User: The target is a winged helix-turn-helix transcriptional regulator from Streptomyces.

Target sequence: MAVLVLGELGRNGTSRFGQLRQALAGVSEKMLTQTLRTLERDGLVSRTVYPEVPPHVEYELTALARRYGNR

Starting nanobody sequence: QVQLVESGGGLVQAEGSLRLSCLVSGDFSNVLILGWYRQAPGKQREFVARILFYTFIDYADSVRGRFTISKDNSKKTLYLQMGSLQPEDTAVYYCRLFDFGEYWGQGTQVTVSS

A model of the two together, with the target as the first chain:
Amino acid sequence: MAVLVLGELGRNGTSRFGQLRQALAGVSEKMLTQTLRTLERDGLVSRTVYPEVPPHVEYELTALARRYGNR
Amino acid sequence: QVQLVESGGGLVQAEGSLRLSCLVSGDFSNVLILGWYRQAPGKQREFVARILFYTFIDYADSVRGRFTISKDNSKKTLYLQMGSLQPEDTAVYYCRLFDFGEYWGQGTQVTVSS
Repeated sequence: MAVLVLGELGRNGTSRFGQLRQALAGVSEKMLTQTLRTLERDGLVSRTVYPEVPPHVEYELTALARRYGNR
Repeated sequence: QVQLVESGGGLVQAEGSLRLSCLVSGDFSNVLILGWYRQAPGKQREFVARILFYTFIDYADSVRGRFTISKDNSKKTLYLQMGSLQPEDTAVYYCRLFDFGEYWGQGTQVTVSS
């Protein structure tokens, strides 16, 4: 799962949760949420919250993930 | 479906050395993260060392220069060589695998006496 999420972010860049879920067929909302949380905790994904109404959340690869994941 | 079994913990005097092993049942060769974490009594579990993207090695600042992480793909085993051990290194050490899921071992106790 984690490799698939990182690959999708690498291909499409900054993405919202719904975009990732659509791209990763067969992945439950819970599984994707847990994966993104773990990837953020590990420093491989950055989560940005835009304080709009409703709130807008985007995910992108960190510099660490881009540097090592492309090799 | 993946099981991690740590071994090699024990009681050691300050400045001593130990090598921890983590035997992985299941897929080992295409793992995003293999790592070691530790939890001291009354504290949160903390990062120690990891192998990231198959080959890149990352250490917590508190162990850099004293600990060495490595793996042996043929034995499906992750290692942590711990040197210059201090009492503050006392903790339960956990092996971690992260890829399609996050998997943890049951832990091995390391106790460093002064």

Model: Every structure and binding effect here is computed, not measured.

User: Numbering each chain sequentially, what do Ile33Asn, Phe56Gln and Arg96Asn do to the nanobody?

Model: The starting design has no reliable placement on the target, so these residues, one in each CDR loop, have no known partners. Predicted affinity falls. The variant is also unplaced, leaving no contacts to explain why.

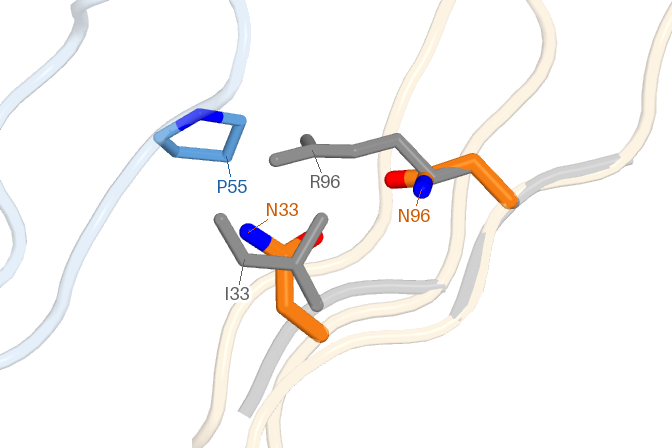
Ile33Asn and Arg96Asn near target Pro55, with old side chains gray, new ones orange and target residues blue. Only one of the repeated predictions is pictured each time, with dashes for its possible hydrogen bonds; the description keeps to bonds found in a majority of the models.

User: What about Arg50Ile, Phe53Val and Phe56Leu?

Model: These CDR2 residues likewise have no established contacts. The trial gives a predicted loss, and making all three aliphatic leaves the binding position unresolved.

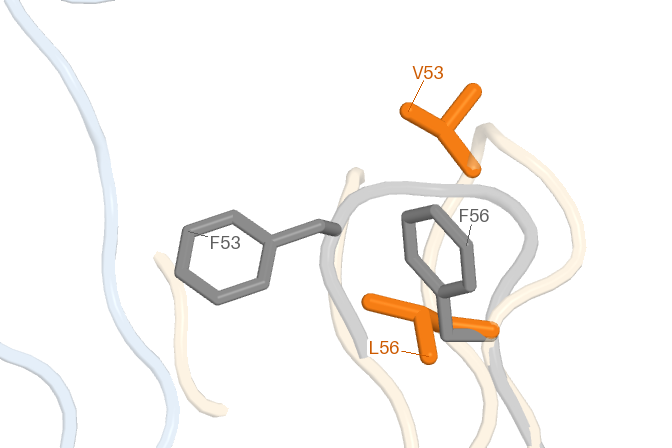
Phe53Val and Phe56Leu, with no target residue close enough to draw.

User: And Leu32Trp, Phe53His and Arg96Glu?

Model: Their original partners are unknown too. The modelled interaction gets weaker, again without a dependable pose, so the starting design remains the template.

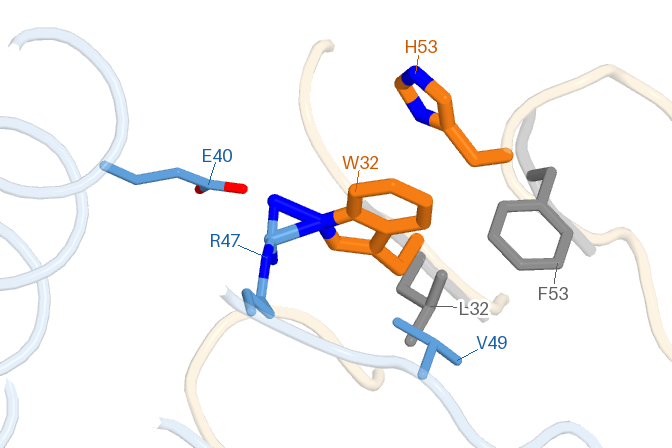
Leu32Trp and Phe53His with target Glu40, Arg47 and Val49.

User: What happens with Leu32Ile, Phe56Arg and Asp99Ser?

Model: These sit in CDR1, CDR2 and CDR3, with no defined partners. Predicted affinity rises sharply, and this becomes the template. In a now credible pose, Ile32 nestles against target Ala2, Val3 and Leu6, Arg56 lies along target Leu64 and Tyr68, and Ser99 grazes target Ala2 and Val3. Branched isoleucine plausibly suits that nonpolar helix, and serine removes a charge beside it, but no substitution can be credited alone.

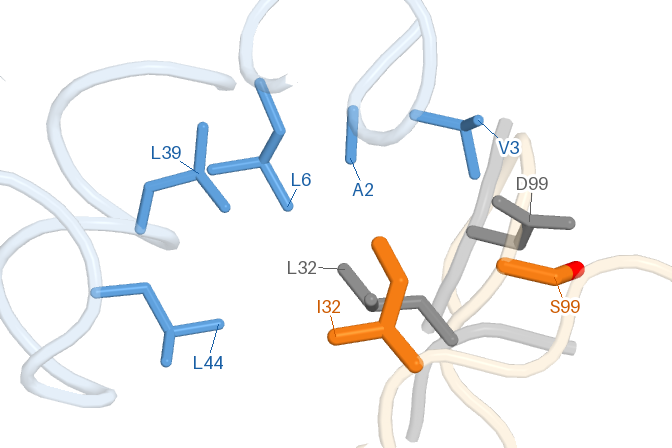
Leu32Ile and Asp99Ser with target Ala2, Val3 and Leu6.

User: From there, how do Arg96His and Ser99Met fare?

Model: Arg96 forms a salt bridge with target Asp42, despite the like charge of target Arg41 nearby, while Ser99 only brushes the target. There is a large predicted loss, and the pose becomes uncertain. Histidine, shorter and mostly neutral, probably cannot keep the bridge, though methionine's bulk may also matter.

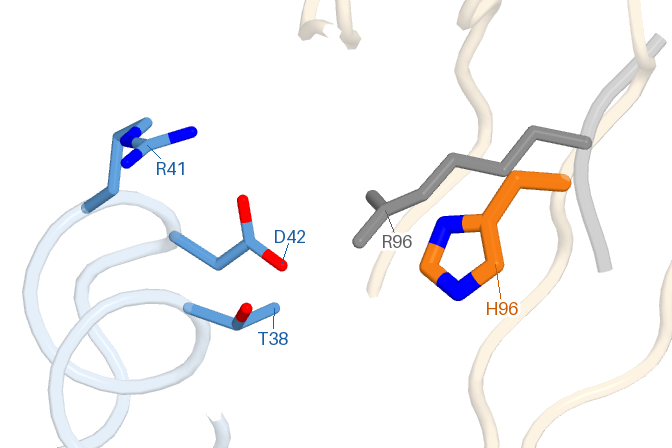
Arg96His with target Thr38, Arg41 and Asp42.

User: What about Arg50Tyr, Tyr54Phe and Phe98Tyr?

Model: Arg50 hydrogen-bonds to the backbone of target Asp42, Tyr54 has no lasting contact, and Phe98 rests on target Ala2, Thr38 and Leu39. The modelled interaction gets much weaker, with no trustworthy placement. Losing arginine's hydrogen bond or pushing a hydroxyl into a largely nonpolar site could be responsible.

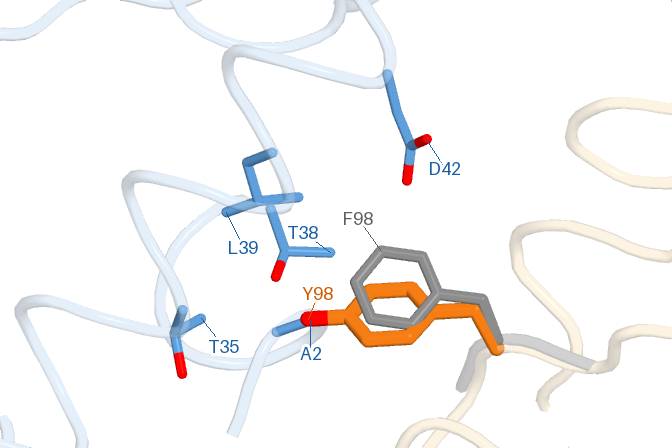
Phe98Tyr with target Ala2, Thr38 and Leu39.

User: And Ile33Pro, Phe53Tyr and Arg56Gln?

Model: Ile33 leans on target Asp42, Phe53 on target Leu6, Tyr68 and Gly69, and Arg56 on target Leu64 and Tyr68. Predicted affinity falls steeply, and no clear pose survives. Proline may distort CDR1, while the other substitutions may disturb packing around target Tyr68.

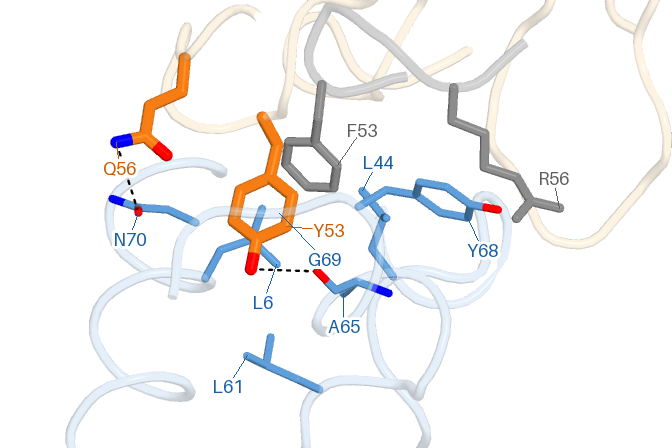
Phe53Tyr and Arg56Gln with target Leu6, Leu44, Tyr68 and Gly69.

User: What do Arg56Met, Phe98Lys and Glu102Gln do?

Model: Arg56 and Phe98 cover largely nonpolar patches, and Glu102 in CDR3 makes a salt bridge with target Arg41. The combination is predicted to weaken binding greatly, leaving the nanobody unplaced. Glutamine gives up the charge pairing, and lysine would bring a charge beside target Leu39, either of which could hurt.

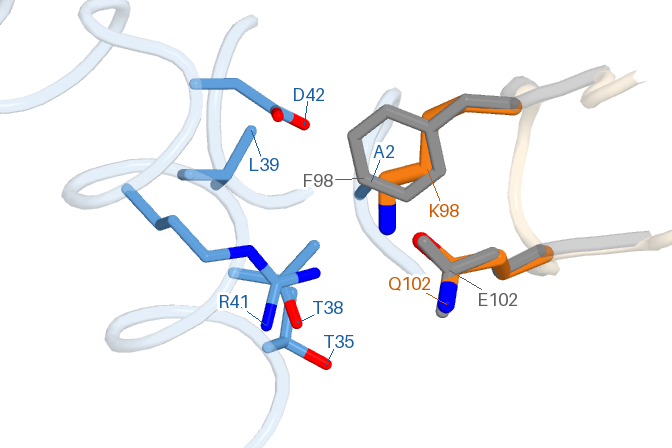
Phe98Lys and Glu102Gln with target Ala2, Thr38, Leu39 and Arg41.

User: What about Phe53Gly with Arg56Ser?

Model: Both original side chains press against target Tyr68. The result is a heavy predicted loss and an unresolved pose. Glycine and serine are probably too small to cover the surface these CDR2 residues bury.

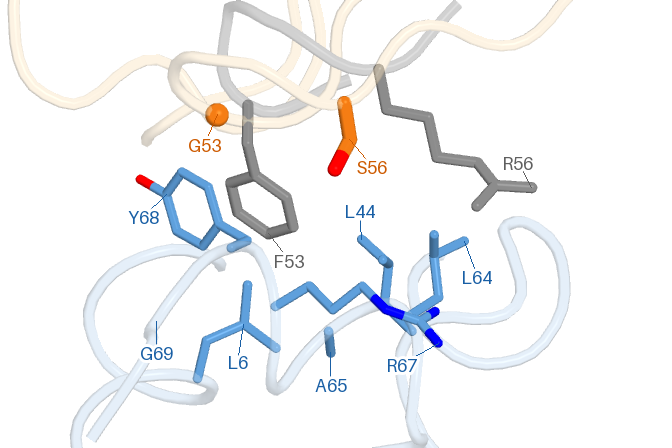
Phe53Gly and Arg56Ser with target Leu6, Leu64, Tyr68 and Gly69.

User: And Tyr54Asn with Phe100Ile?

Model: Tyr54 has no regular partner, while Phe100 in CDR3 touches target Leu4 and shares a backbone hydrogen bond with target Met1. Predicted affinity is essentially unchanged, so the template stays. Asn54 remains unengaged, Ile100 only skims target Met1, and Ile32 loses target Leu6. The ring at 100 seems dispensable, though the contacts do not explain why these losses cost so little.

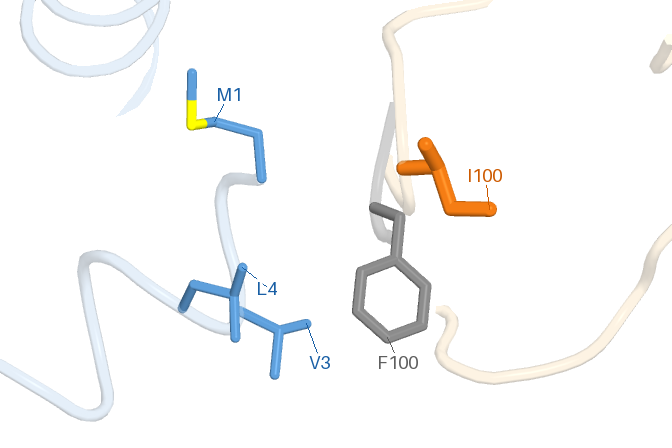
Phe100Ile with target Met1, Val3 and Leu4.

User: How about Phe28Ile, Tyr54Gly and Phe100Tyr?

Model: Of these, only Phe100 consistently meets the target, at Met1 and Leu4. This is a predicted gain and becomes the template. Tyr100 keeps the backbone bond but not the packing on target Leu4, and Ile28 and Gly54 make no persistent contact. The contacts offer no explanation, though glycine might let CDR2 bend more comfortably.

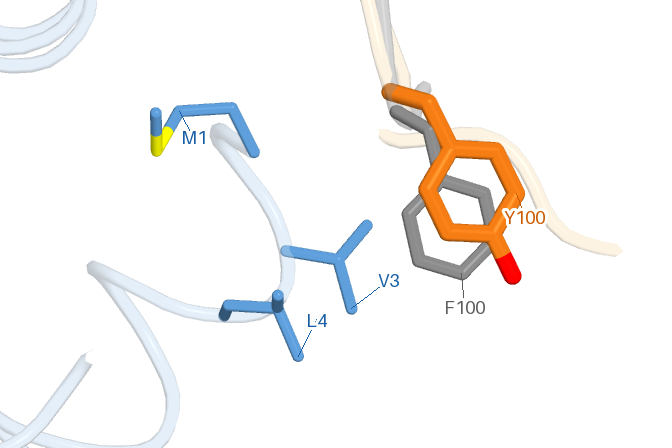
Phe100Tyr with target Met1, Val3 and Leu4.

User: What happens with Phe98Leu and Tyr100Ser?

Model: Phe98 sits against target Ala2, Thr38 and Leu39, and Tyr100 holds the backbone bond to target Met1. The modelled interaction gets stronger, so both are carried forward. Leu98 touches only target Ala2, and Ser100 preserves the bond, which needs no large side chain. A slimmer CDR3 may settle more easily, but that is an inference about the pair.

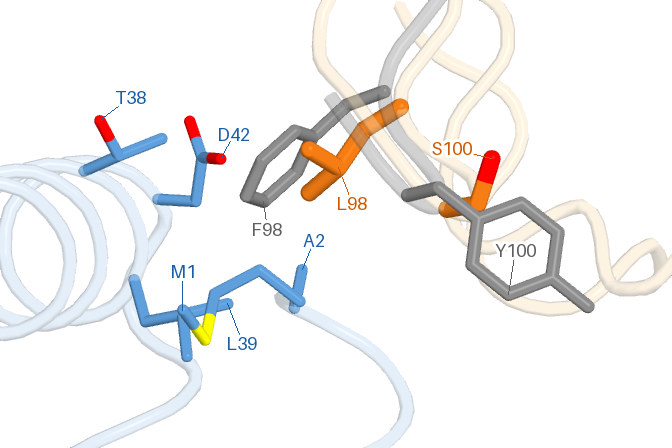
Phe98Leu and Tyr100Ser with target Met1, Ala2, Thr38 and Leu39.

User: And Ile33Ala with Phe53Thr?

Model: Ile33 contacts target Asp42, and Phe53 now spans target Leu6, Leu44, Tyr68 and Gly69. Predicted affinity falls a long way, and the placement is no longer reliable. Shrinking both probably leaves gaps, especially in the hydrophobic patch beneath the ring.

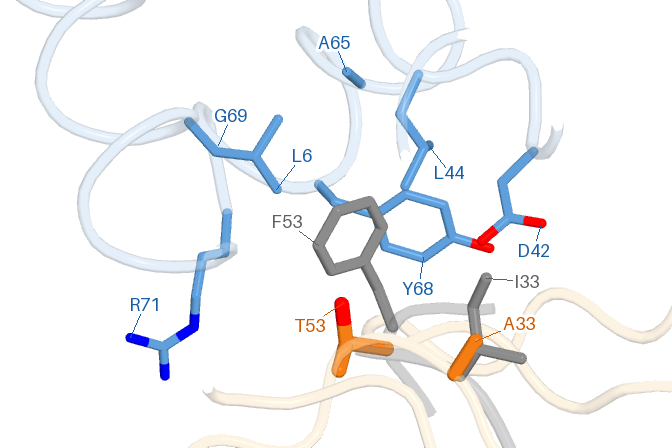
Ile33Ala and Phe53Thr with target Leu6, Asp42, Leu44 and Tyr68.

User: What about Leu52Phe and Ser100Ile?

Model: Leu52 in CDR2 fits against target Leu44 and Leu64, and Ser100 bonds to the backbone of target Met1. A large predicted loss follows, although both new residues keep those contacts. Arg50 trades its hydrogen bond to the backbone of target Asp42 for a salt bridge with that residue, and Arg56 leaves target Leu64. The bulkier ring may displace its neighbors, but Ile100 could contribute.

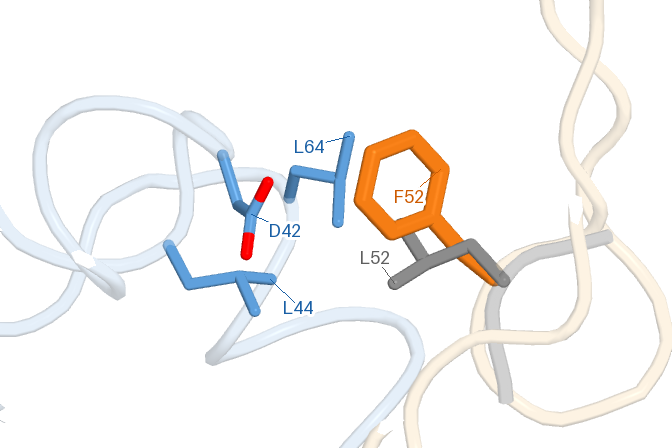
Leu52Phe with target Asp42, Leu44 and Leu64.

User: How do Ile32Ala, Leu52Val and Arg56Asn fare?

Model: Ile32 covers target Ala2, Val3 and Leu6, Leu52 meets target Leu44 and Leu64, and Arg56 meets target Leu64 and Tyr68. The trial is predicted to weaken binding substantially. Ala32 merely grazes target Leu6, Val52 loses target Leu44, Asn56 exchanges target Tyr68 for a hydrogen bond to target Arg67, and Phe53 loses target Gly69. Ile33 gains target Leu44 and Ser99 a backbone bond to target Val3, but these apparently cannot replace the lost packing.

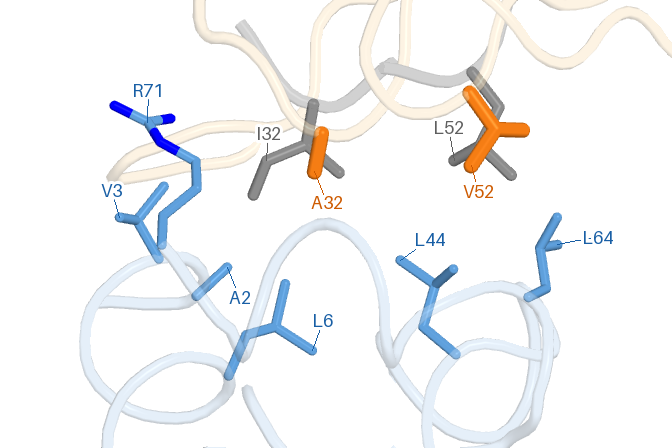
Ile32Ala and Leu52Val with target Ala2, Val3, Leu6, Leu44 and Leu64.

User: And Val31Tyr, Ile32Leu and Ser100Val?

Model: Val31 in CDR1 has no stable partner, Ile32 lies on the target's first helix, and Ser100 pairs with target Met1. The modelled interaction gets far weaker. Yet all three positions keep their roles, while Phe53 adds target Ala65 and Arg56 hydrogen-bonds to target Tyr68. The contacts do not account for this loss.

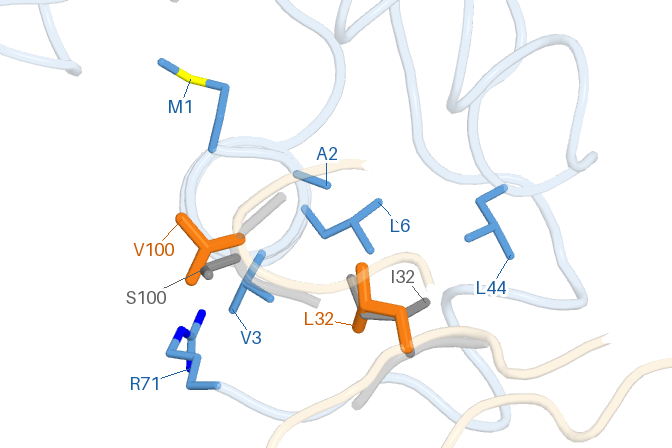
Ile32Leu and Ser100Val with target Met1, Ala2, Val3 and Leu6.

User: What do Leu52Phe, Arg56Gly and Leu98Asn do?

Model: Leu52 and Arg56 share target Leu64, also reaching target Leu44 and Tyr68 respectively, while Leu98 touches target Ala2. Predicted affinity falls drastically, with no convincing pose. Crowding at 52, an emptied site at 56 and a polar amide at 98 are all plausible causes.

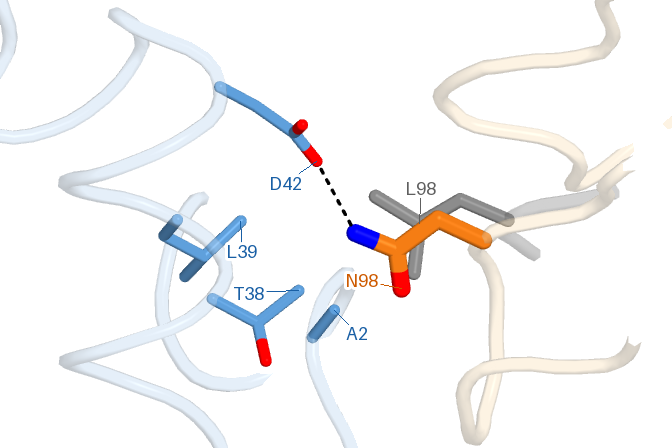
Leu98Asn with target Ala2, Thr38, Leu39 and Asp42.

User: What about Ile32Thr, Leu52Ala and Phe53Tyr?

Model: Together the originals cover the target's hydrophobic surface, including Val3, Leu6, Leu44, Leu64 and Tyr68. The predicted loss is severe, and the pose cannot be pinned down. Added hydroxyls and a shortened side chain probably suit this surface poorly.

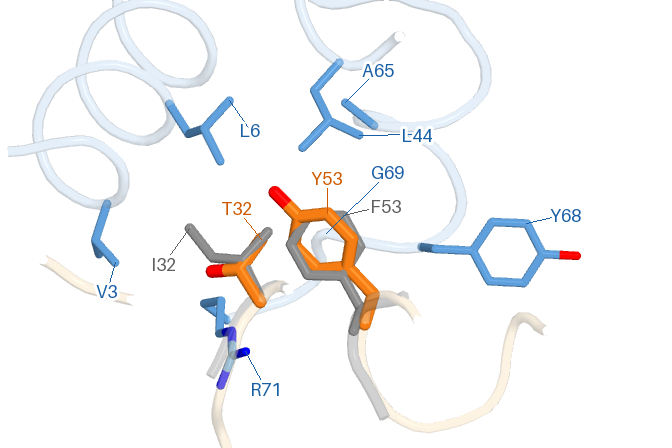
Ile32Thr and Phe53Tyr with target Val3, Leu6, Leu44 and Tyr68.

User: Which design is best overall, and what does this target want?

Model: The best is the template carrying Phe28Ile, Leu32Ile, Tyr54Gly, Phe56Arg, Phe98Leu, Asp99Ser and Phe100Ser. It has a confidently modelled interface and a large predicted gain over the start.

Final sequence: QVQLVESGGGLVQAEGSLRLSCLVSGDISNVIILGWYRQAPGKQREFVARILFGTRIDYADSVRGRFTISKDNSKKTLYLQMGSLQPEDTAVYYCRLLSSGEYWGQGTQVTVSS

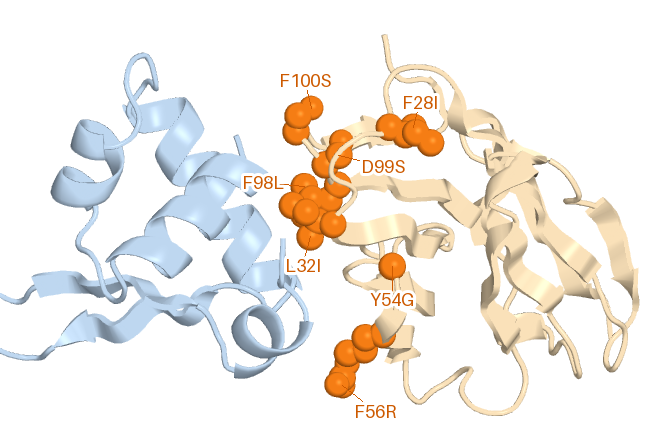
The final complex, with the target pale blue, the nanobody pale orange and side chains that differ from the start as orange spheres.

The predictions favor closely fitted hydrophobic side chains: Ile32 on target Ala2, Val3 and Leu6, Leu52 on target Leu44 and Leu64, and Phe53 across target Leu6, Leu44, Tyr68 and Gly69. Long Arg56 lies along target Leu64 and Tyr68, and nanobody Asn30 adds contact with target Val3. Around target Asp42, they favor Arg96 for a salt bridge, Arg50 for a hydrogen bond to the backbone, and Ile33 for packing. In CDR3, they favor nonpolar Leu98 against target Ala2 and small serines at 99 and 100, the latter bonding backbone to backbone with target Met1.

They disfavor shrinking or adding polarity to the hydrophobic residues, enlarging Leu52 and replacing the three arginines. Because every trial combines substitutions, these preferences are inferred from groups and are not established for any single position.